The starting design was a 75-residue minibinder aimed at a phage protein from Vibrio.

Target sequence: MTIKAIQVQRDLEGYWTHPDFPDLGENATWDEFKAHFTAQGLSLDVVWFENDAPEALVDAFFEDGETNIASWEPSKPMDEAFLLSIHDTEEGPLCLWAVPMEQNSGSSGIQAASKAAETPD

Starting design: QEIPFFFIIFFRKFPREFRPVIRELRRERYRAIKRLGGRRKGREYRARSREFREIFRERFAAKLRALRFRLRLRQ

Co-folded model of the target and the binder:
């Protein structure tokens, strides 16, 4: 079974999770999570809200406790990427992108496959 | 394994008792990064963000362990 791109519909505060987002249990590691997608020919790219969103919004979130991030438009790493989630974590919101691993289109190339496992630059 | 499952854990799945601690720690981390200046999309800022996430993760784990211990004693 292969997760597919679908139309994203963020909730009122700007969060969204793909309905086929895997539940690998609380003991799954990041490496196991990545492997789930590698088996489907997908790599992962993480875009952190703190690094990507407008400064005023990031300040409101972390300083003032604002939870509405609907105005954040997460940067897409390449044309073929599709969203898996926009969700809050213990370290703040992140956006998770699925990236087809055999890209020959010559798009941005900003992200290498190995970079999907780490925080954005 | 450098990071336990919480790296991909949705914030809403943390017990309600942990959420204020999480918010305070991530505010503290954010303020620490901000004091060093620089543009949020710059290479240096992003590197600092990664570094501070690792540093604060250790403090965070310690506080969560202490909180779980205290909650268990109330049971």
């Amino acid at each position: 079974m292969t997760i597919k791109a679908i139309q994203v519909q963020r909730d009122l505060e700007g969060y969204w999770t793909h309905p086929d987002f895997p539940d690998l249990g609380e003991n799954a590691t990041w490496d196991e999570f990545k492997a789930h997608f590698t088996a489907q020919g997908l790599s992962l790219d993480v875009v952190w809200f703190e690094n990507d969103a407008p400064e005023a919004l990031v300040d409101a979130f972390f300083e003032d406790g604002e939870t509405n991030i609907a105005s954040w438009e997460p940067s897409k790493p390449m044309d073929e990427a599709f969203l898996l989630s926009i969700h809050d974590t213990e370290e703040g919101p992140l956006c998770l992108w699925a990236v087809p691993m055999e890209q020959n289109s010559g798009s941005s190339g900003i992200q290498a496959a190995s970079k999907a496992a780490e925080t954005p630059d | 394994q450098e990071i336990p499952f919480f790296f991909i854990i949705f914030f809403r799945k943390f017990p309600r008792e942990f959420r204020p601690v999480i918010r305070e720690l991530r505010r503290e981390r954010y303020r620490a990064i901000k004091r060093l200046g620089g543009r949020r999309k710059g290479r240096e800022y992003r590197a600092r963000s990664r570094e501070f996430r690792e540093i604060f993760r250790e403090r965070f784990a310690a506080k969560l362990r202490a909180l779980r211990f205290r909650l268990r004693l109330r049971q």

The binder's N-terminal loop laid Phe7, Ile8 and Phe10 against a largely aromatic target surface that included Phe21, Trp30, Phe33 and Trp48. Two arginine-rich helices and their connecting loop faced the target's acidic residues, from Glu50 to Glu63 and from Asp88 to Glu91. All structures and outcomes here were computed rather than measured, with each effect judged by comparing how a structure prediction model rated the interfaces.

## Trial 1: R40A

R40A left the modelled interface about level with the start and was not kept. In the binder's connecting loop, Arg40 had formed salt bridges with target Glu55 and Asp59, whereas alanine made no lasting contact. Those bridges therefore seemed dispensable.

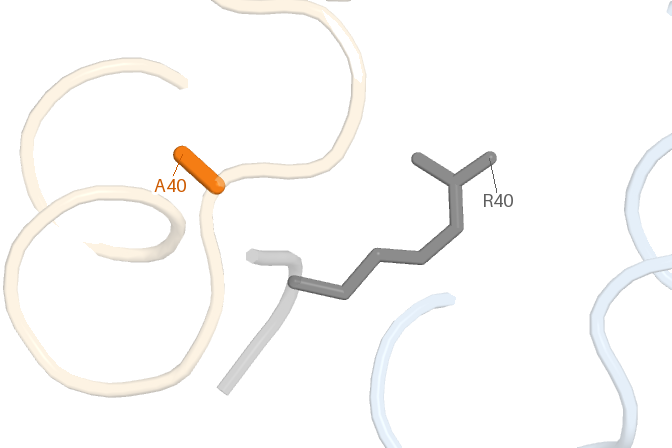
R40A with the old binder overlaid on the new pose, the old side chain gray and the new one orange; target residues, blue in other close-ups, are too distant to appear. Each close-up shows one of several predicted models, with close polar atoms joined by dashes; some don't hold up in repeat predictions, and the text doesn't count them.

## Trial 2: S49K

With S49K, the design was about as likely to bind as before, by the model, so serine stayed. This helix 2 position traded a hydrogen bond to target Asn51 for a salt bridge to target Glu50, apparently an even exchange.

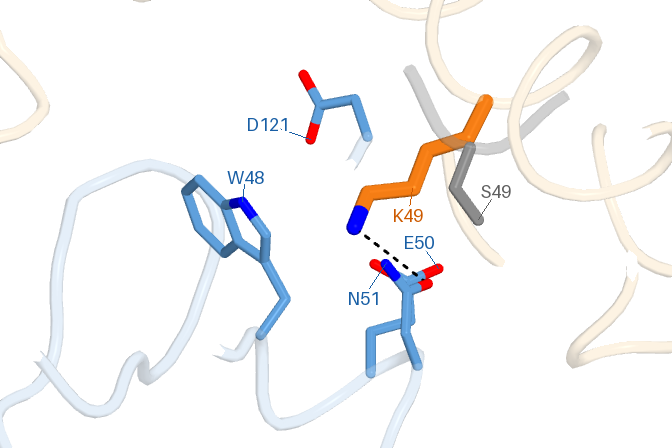
S49K beside target Trp48, Glu50, Asn51 and Asp121.

## Trial 3: F14I/K41R/Y45L

F14I/K41R/Y45L made little difference to the modelled interface and was set aside. Binder loop residue 14 still touched target Glu90, but loop residue 41 lost target Asp52, and helix 2 residue 45 lost its hydrogen bond to target Glu50. The binder shifted, and new contacts elsewhere may have offset the losses.

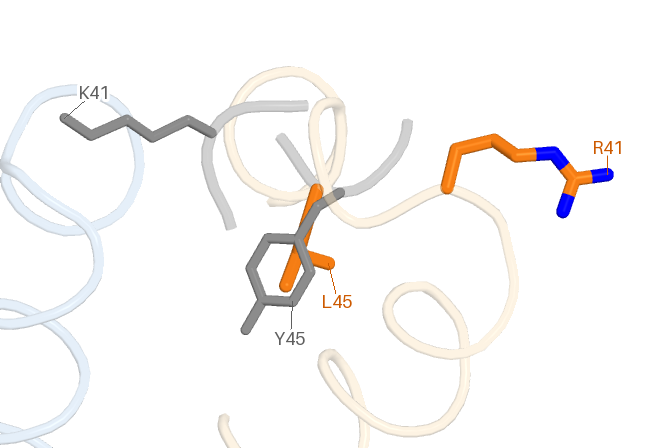
K41R and Y45L with the old binder overlaid on the new pose and no target residue near enough to draw.

## Trial 4: I8L

The modelled interface held steady under I8L, which was not adopted. Both side chains reached from the N-terminal loop to target Trp30 and Phe33, suggesting that these rings accepted either branching pattern.

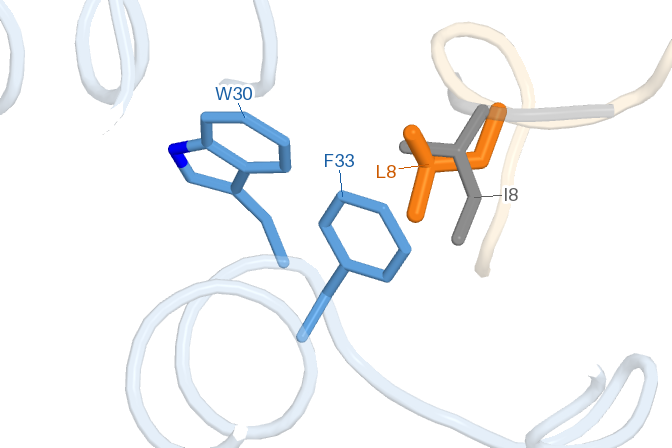
I8L beside target Trp30 and Phe33.

## Trial 5: F60R

F60R improved the modelled interface, replacing the start as the best design so far. On binder helix 2, Phe60 had rested an uncharged ring against target Glu90. Arginine kept that contact and added salt bridges to target Glu90 and Glu91. A positive charge probably suited this acidic loop better.

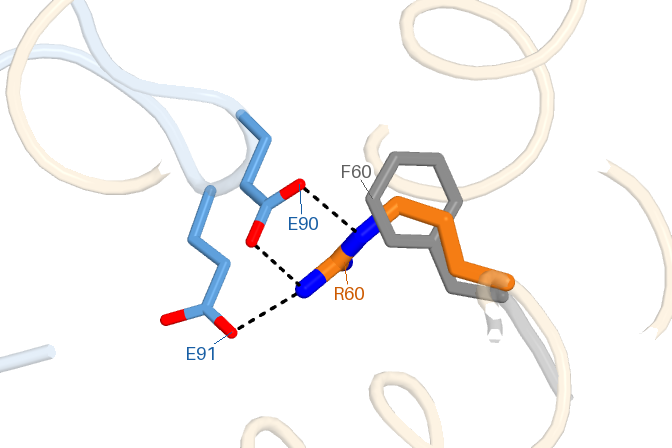
F60R with target Glu90 and Glu91.

## Trial 6: Y30F

Tried on the F60R design, Y30F left the modelled interface essentially unchanged and was dropped. The helix 1 ring still lay among target Glu50, Val58, Asp59, Phe62 and Glu63, but its hydrogen bond to Asp59 was gone. The hydroxyl appeared to contribute little.

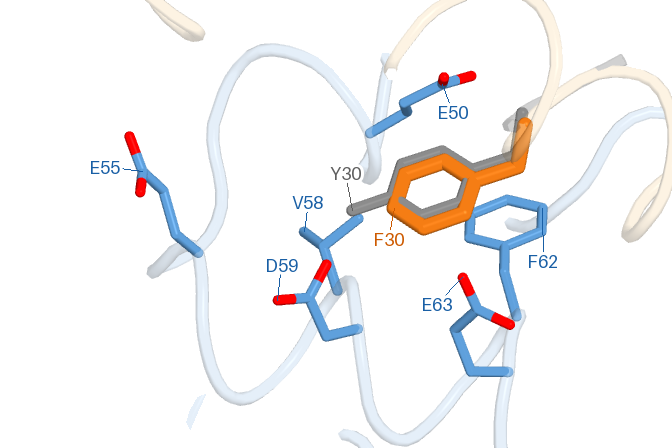
Y30F among target Glu50, Glu55, Val58, Asp59, Phe62 and Glu63.

## Trial 7: F11Q

By the model, F11Q made binding neither more nor less likely, and phenylalanine stayed. Binder loop residue Phe11 had touched target Asp88 and Thr89 and shared a backbone hydrogen bond with Asp88. Glutamine kept none of this, but new contacts, including binder Ile3 with target Trp30, may have compensated.

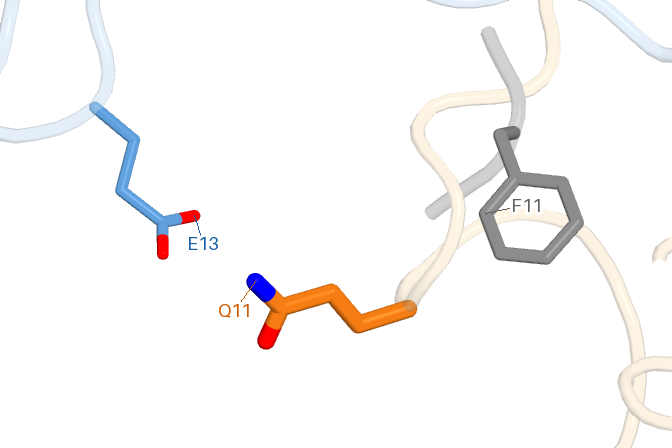
F11Q and target Glu13, with the old binder overlaid on the new pose.

## Trial 8: F6L/Y45S/R46H

The modelled interface deteriorated with F6L/Y45S/R46H, and the set was discarded. Leu6 in the binder's loop gained contact with target Glu90. On helix 2, however, Ser45 lost tyrosine's hold on target Glu50, and His46 only grazed target Asn51, where arginine had rested. Binder Arg40 also lost its salt bridges. The losses may have added up, but no single substitution could be blamed.

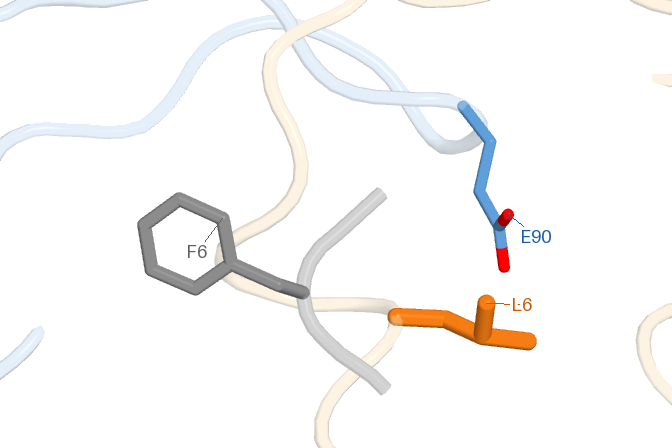
F6L and target Glu90, with the old binder overlaid on the new pose.

## Trial 9: R40L

R40L made the design less likely to bind, by the model, and was rejected. The loop position lost its links to target Asn51, Glu55 and Asp59. Since alanine had been tolerated earlier, removing the charge seemed an incomplete explanation. Salt bridges also vanished between binder Lys34 and target Glu63 and between binder Arg57 and target Glu91, and this wider disturbance may have mattered more.

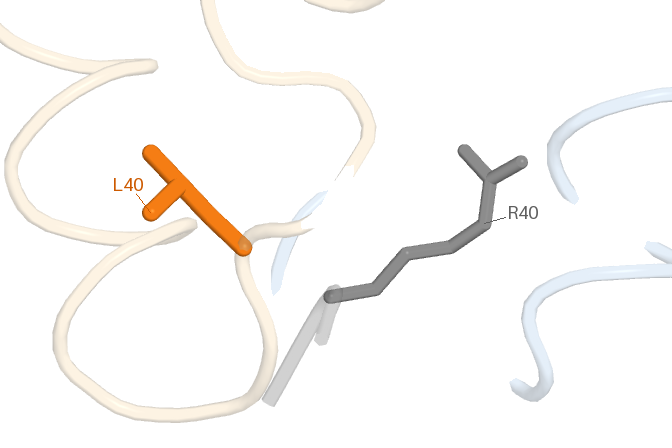
R40L with the old binder overlaid on the new pose and no target residue within drawing range.

## Trial 10: R26N

With R26N the modelled interface improved, and the substitution joined F60R in the best design so far. Arg26 on binder helix 1 had touched target Phe61 and Phe62, paired with Asp88 and bonded to the Thr89 backbone. Asparagine sat against target Phe62 and Glu91 and hydrogen-bonded to the Glu90 backbone, while binder Arg23 took over the bridge to target Asp88. The shorter amide plausibly fitted this loop better without leaving that charge unpaired.

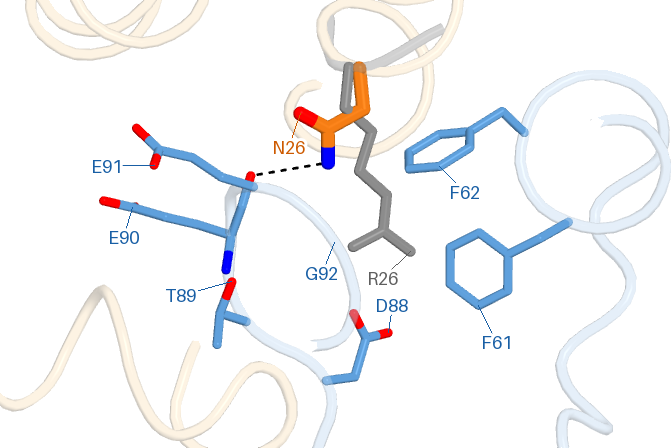
R26N with target Phe61, Phe62 and the stretch from Asp88 to Gly92.

## Trial 11: F7I/I9R/I33T

F7I/I9R/I33T made binding more likely, by the model, and all three substitutions were carried forward. In the binder's loop, Phe7 had by then only brushed target Thr89, whereas Ile7 settled against target Trp48 and Leu94. Binder Ile9 had made glancing contacts, whereas Arg9 formed a salt bridge with target Glu90. Helix 1 residue 33 scarcely reached target Glu50 in either form. Both loop changes looked chemically well matched, but neither was tested alone.

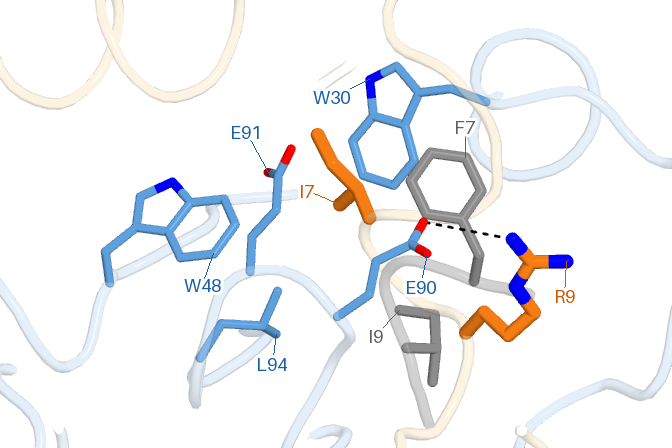
F7I and I9R among target Trp30, Trp48, Glu90, Glu91 and Leu94, with the old binder overlaid on the new pose.

## Trial 12: R53M

Under R53M the modelled interface deteriorated, so arginine stayed. On binder helix 2, Arg53 had spanned target Trp48 and Glu91, while methionine reached only Glu91. The binder moved, and its Ile3 and Ile8 left target Trp30. A flat, positive guanidinium group probably suited a site between an aromatic ring and a carboxylate better than a neutral side chain did.

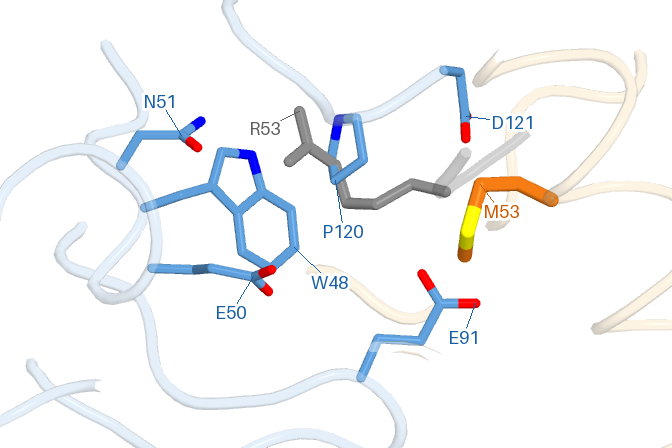
R53M with nearby target residues, including Trp48, Glu50, Asn51 and Glu91.

## Trial 13: R57G

R57G left the design far less likely to bind, by the model, and was discarded. Glycine erased the salt bridge from helix 2 to target Glu91, and the binder's connecting loop lost contacts with target Asn51 and Asp52. The missing charge was a likely cause, although glycine also tends to destabilize helices.

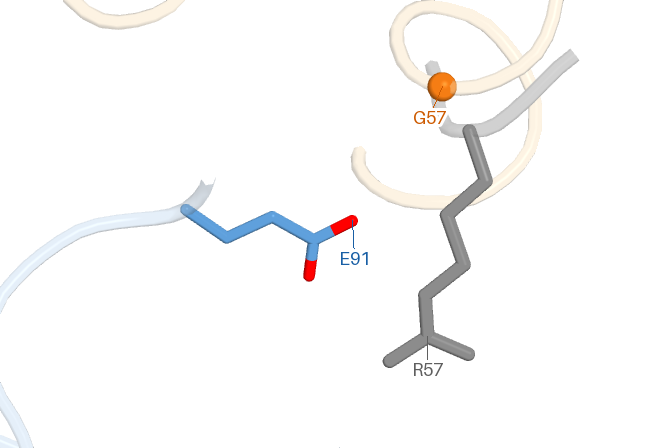
R57G beside target Glu91.

## Trial 14: R9P/R46A/R53M

The modelled interface deteriorated sharply with R9P/R46A/R53M, which was not kept. Binder loop residue 9 lost its salt bridge to target Glu90, helix 2 residues 46 and 53 lost target Asn51 and Trp48 respectively, and the binder shifted. R53M alone had cost less, suggesting further harm from removing more positive charge or from proline constraining the loop.

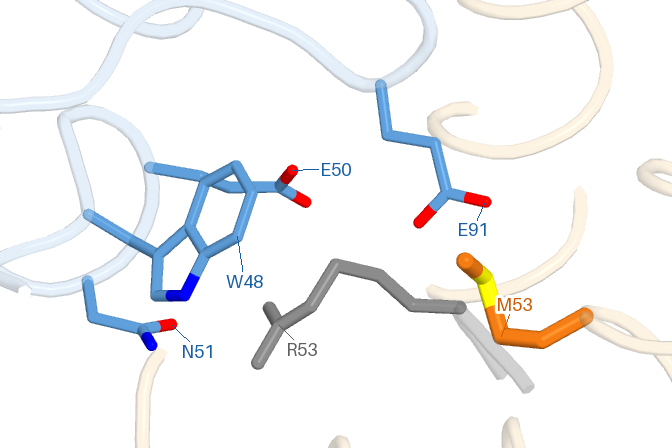
R53M from this set, with target Trp48, Glu50, Asn51 and Glu91.

## Trial 15: I8V

I8V had no clear effect on the modelled interface, and isoleucine remained. The smaller loop side chain kept target Phe33 and exchanged target Trp30 for Phe21. As with leucine, the aromatic patch seemed to accept another aliphatic shape.

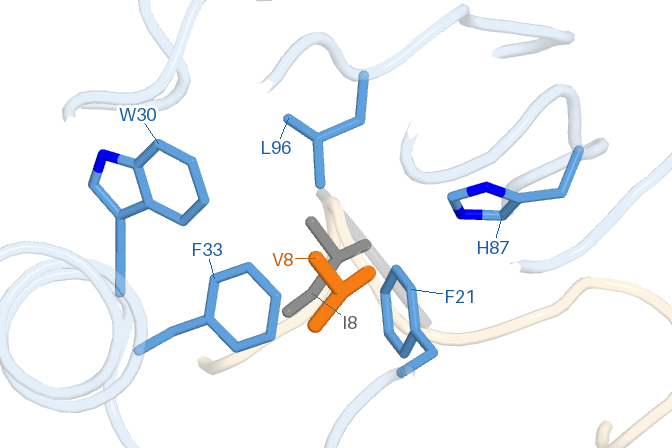
I8V among target Phe21, Trp30, Phe33, His87 and Leu96.

## Trial 16: F5H/Y30W/R40W

Binding became less likely, by the model, with F5H/Y30W/R40W, and the set was dropped. In the binder's N-terminal loop, His5 only skimmed target Ala28 and Thr29, where phenylalanine had rested. On helix 1, the new tryptophan kept a hydrogen bond to target Asp59 but lost target Glu50 and Glu63. Binder Trp40 gave up arginine's salt bridges to lie against target Pro54, Glu55 and Val58. Any of these changes could have contributed.

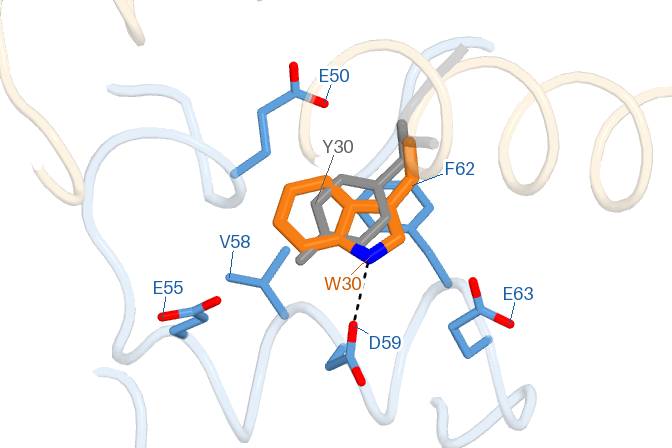
Y30W among target Glu50, Glu55, Val58, Asp59, Phe62 and Glu63.

## The final design and what the target favored

The best design overall came from trial 11 and carried F7I/I9R/R26N/I33T/F60R. By the model, it was far more likely to bind than the start, and its interface was predicted with confidence.

Final design: QEIPFFIIRFFRKFPREFRPVIRELNRERYRATKRLGGRRKGREYRARSREFREIFRERRAAKLRALRFRLRLRQ

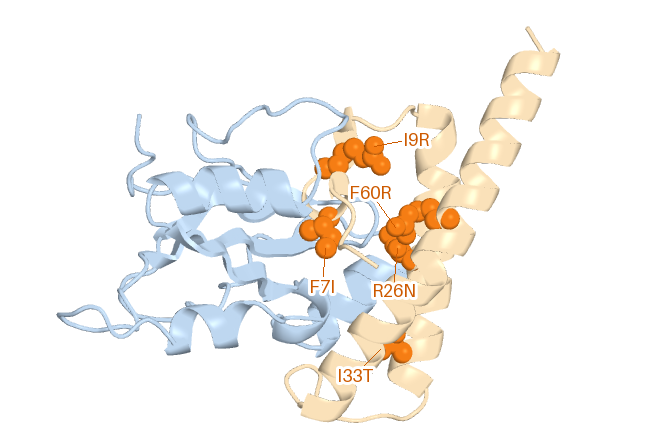
The final complex, with the target pale blue, the binder pale orange and side chains that differ from the start as orange spheres.

The predictions favored positive charge around target Glu90 and Glu91. Single substitutions supported arginine at binder positions 53, 57 and 60, while support for position 9 came only from combinations. Arginine was not preferred everywhere: at binder position 26, a compact asparagine bonding to the target backbone did better.

On the target's aromatic surface, the favored design used hydrophobic side chains at binder positions 7, 8 and 10, with isoleucine, leucine and valine about equal at 8. At binder position 30, tyrosine and phenylalanine served alike beside target Phe62, and position 40 tolerated alanine in place of arginine. The predictions argued against leucine at 40, methionine at 53 and, most strongly, glycine at 57 or replacing the arginines at 9, 46 and 53 together with proline, alanine and methionine.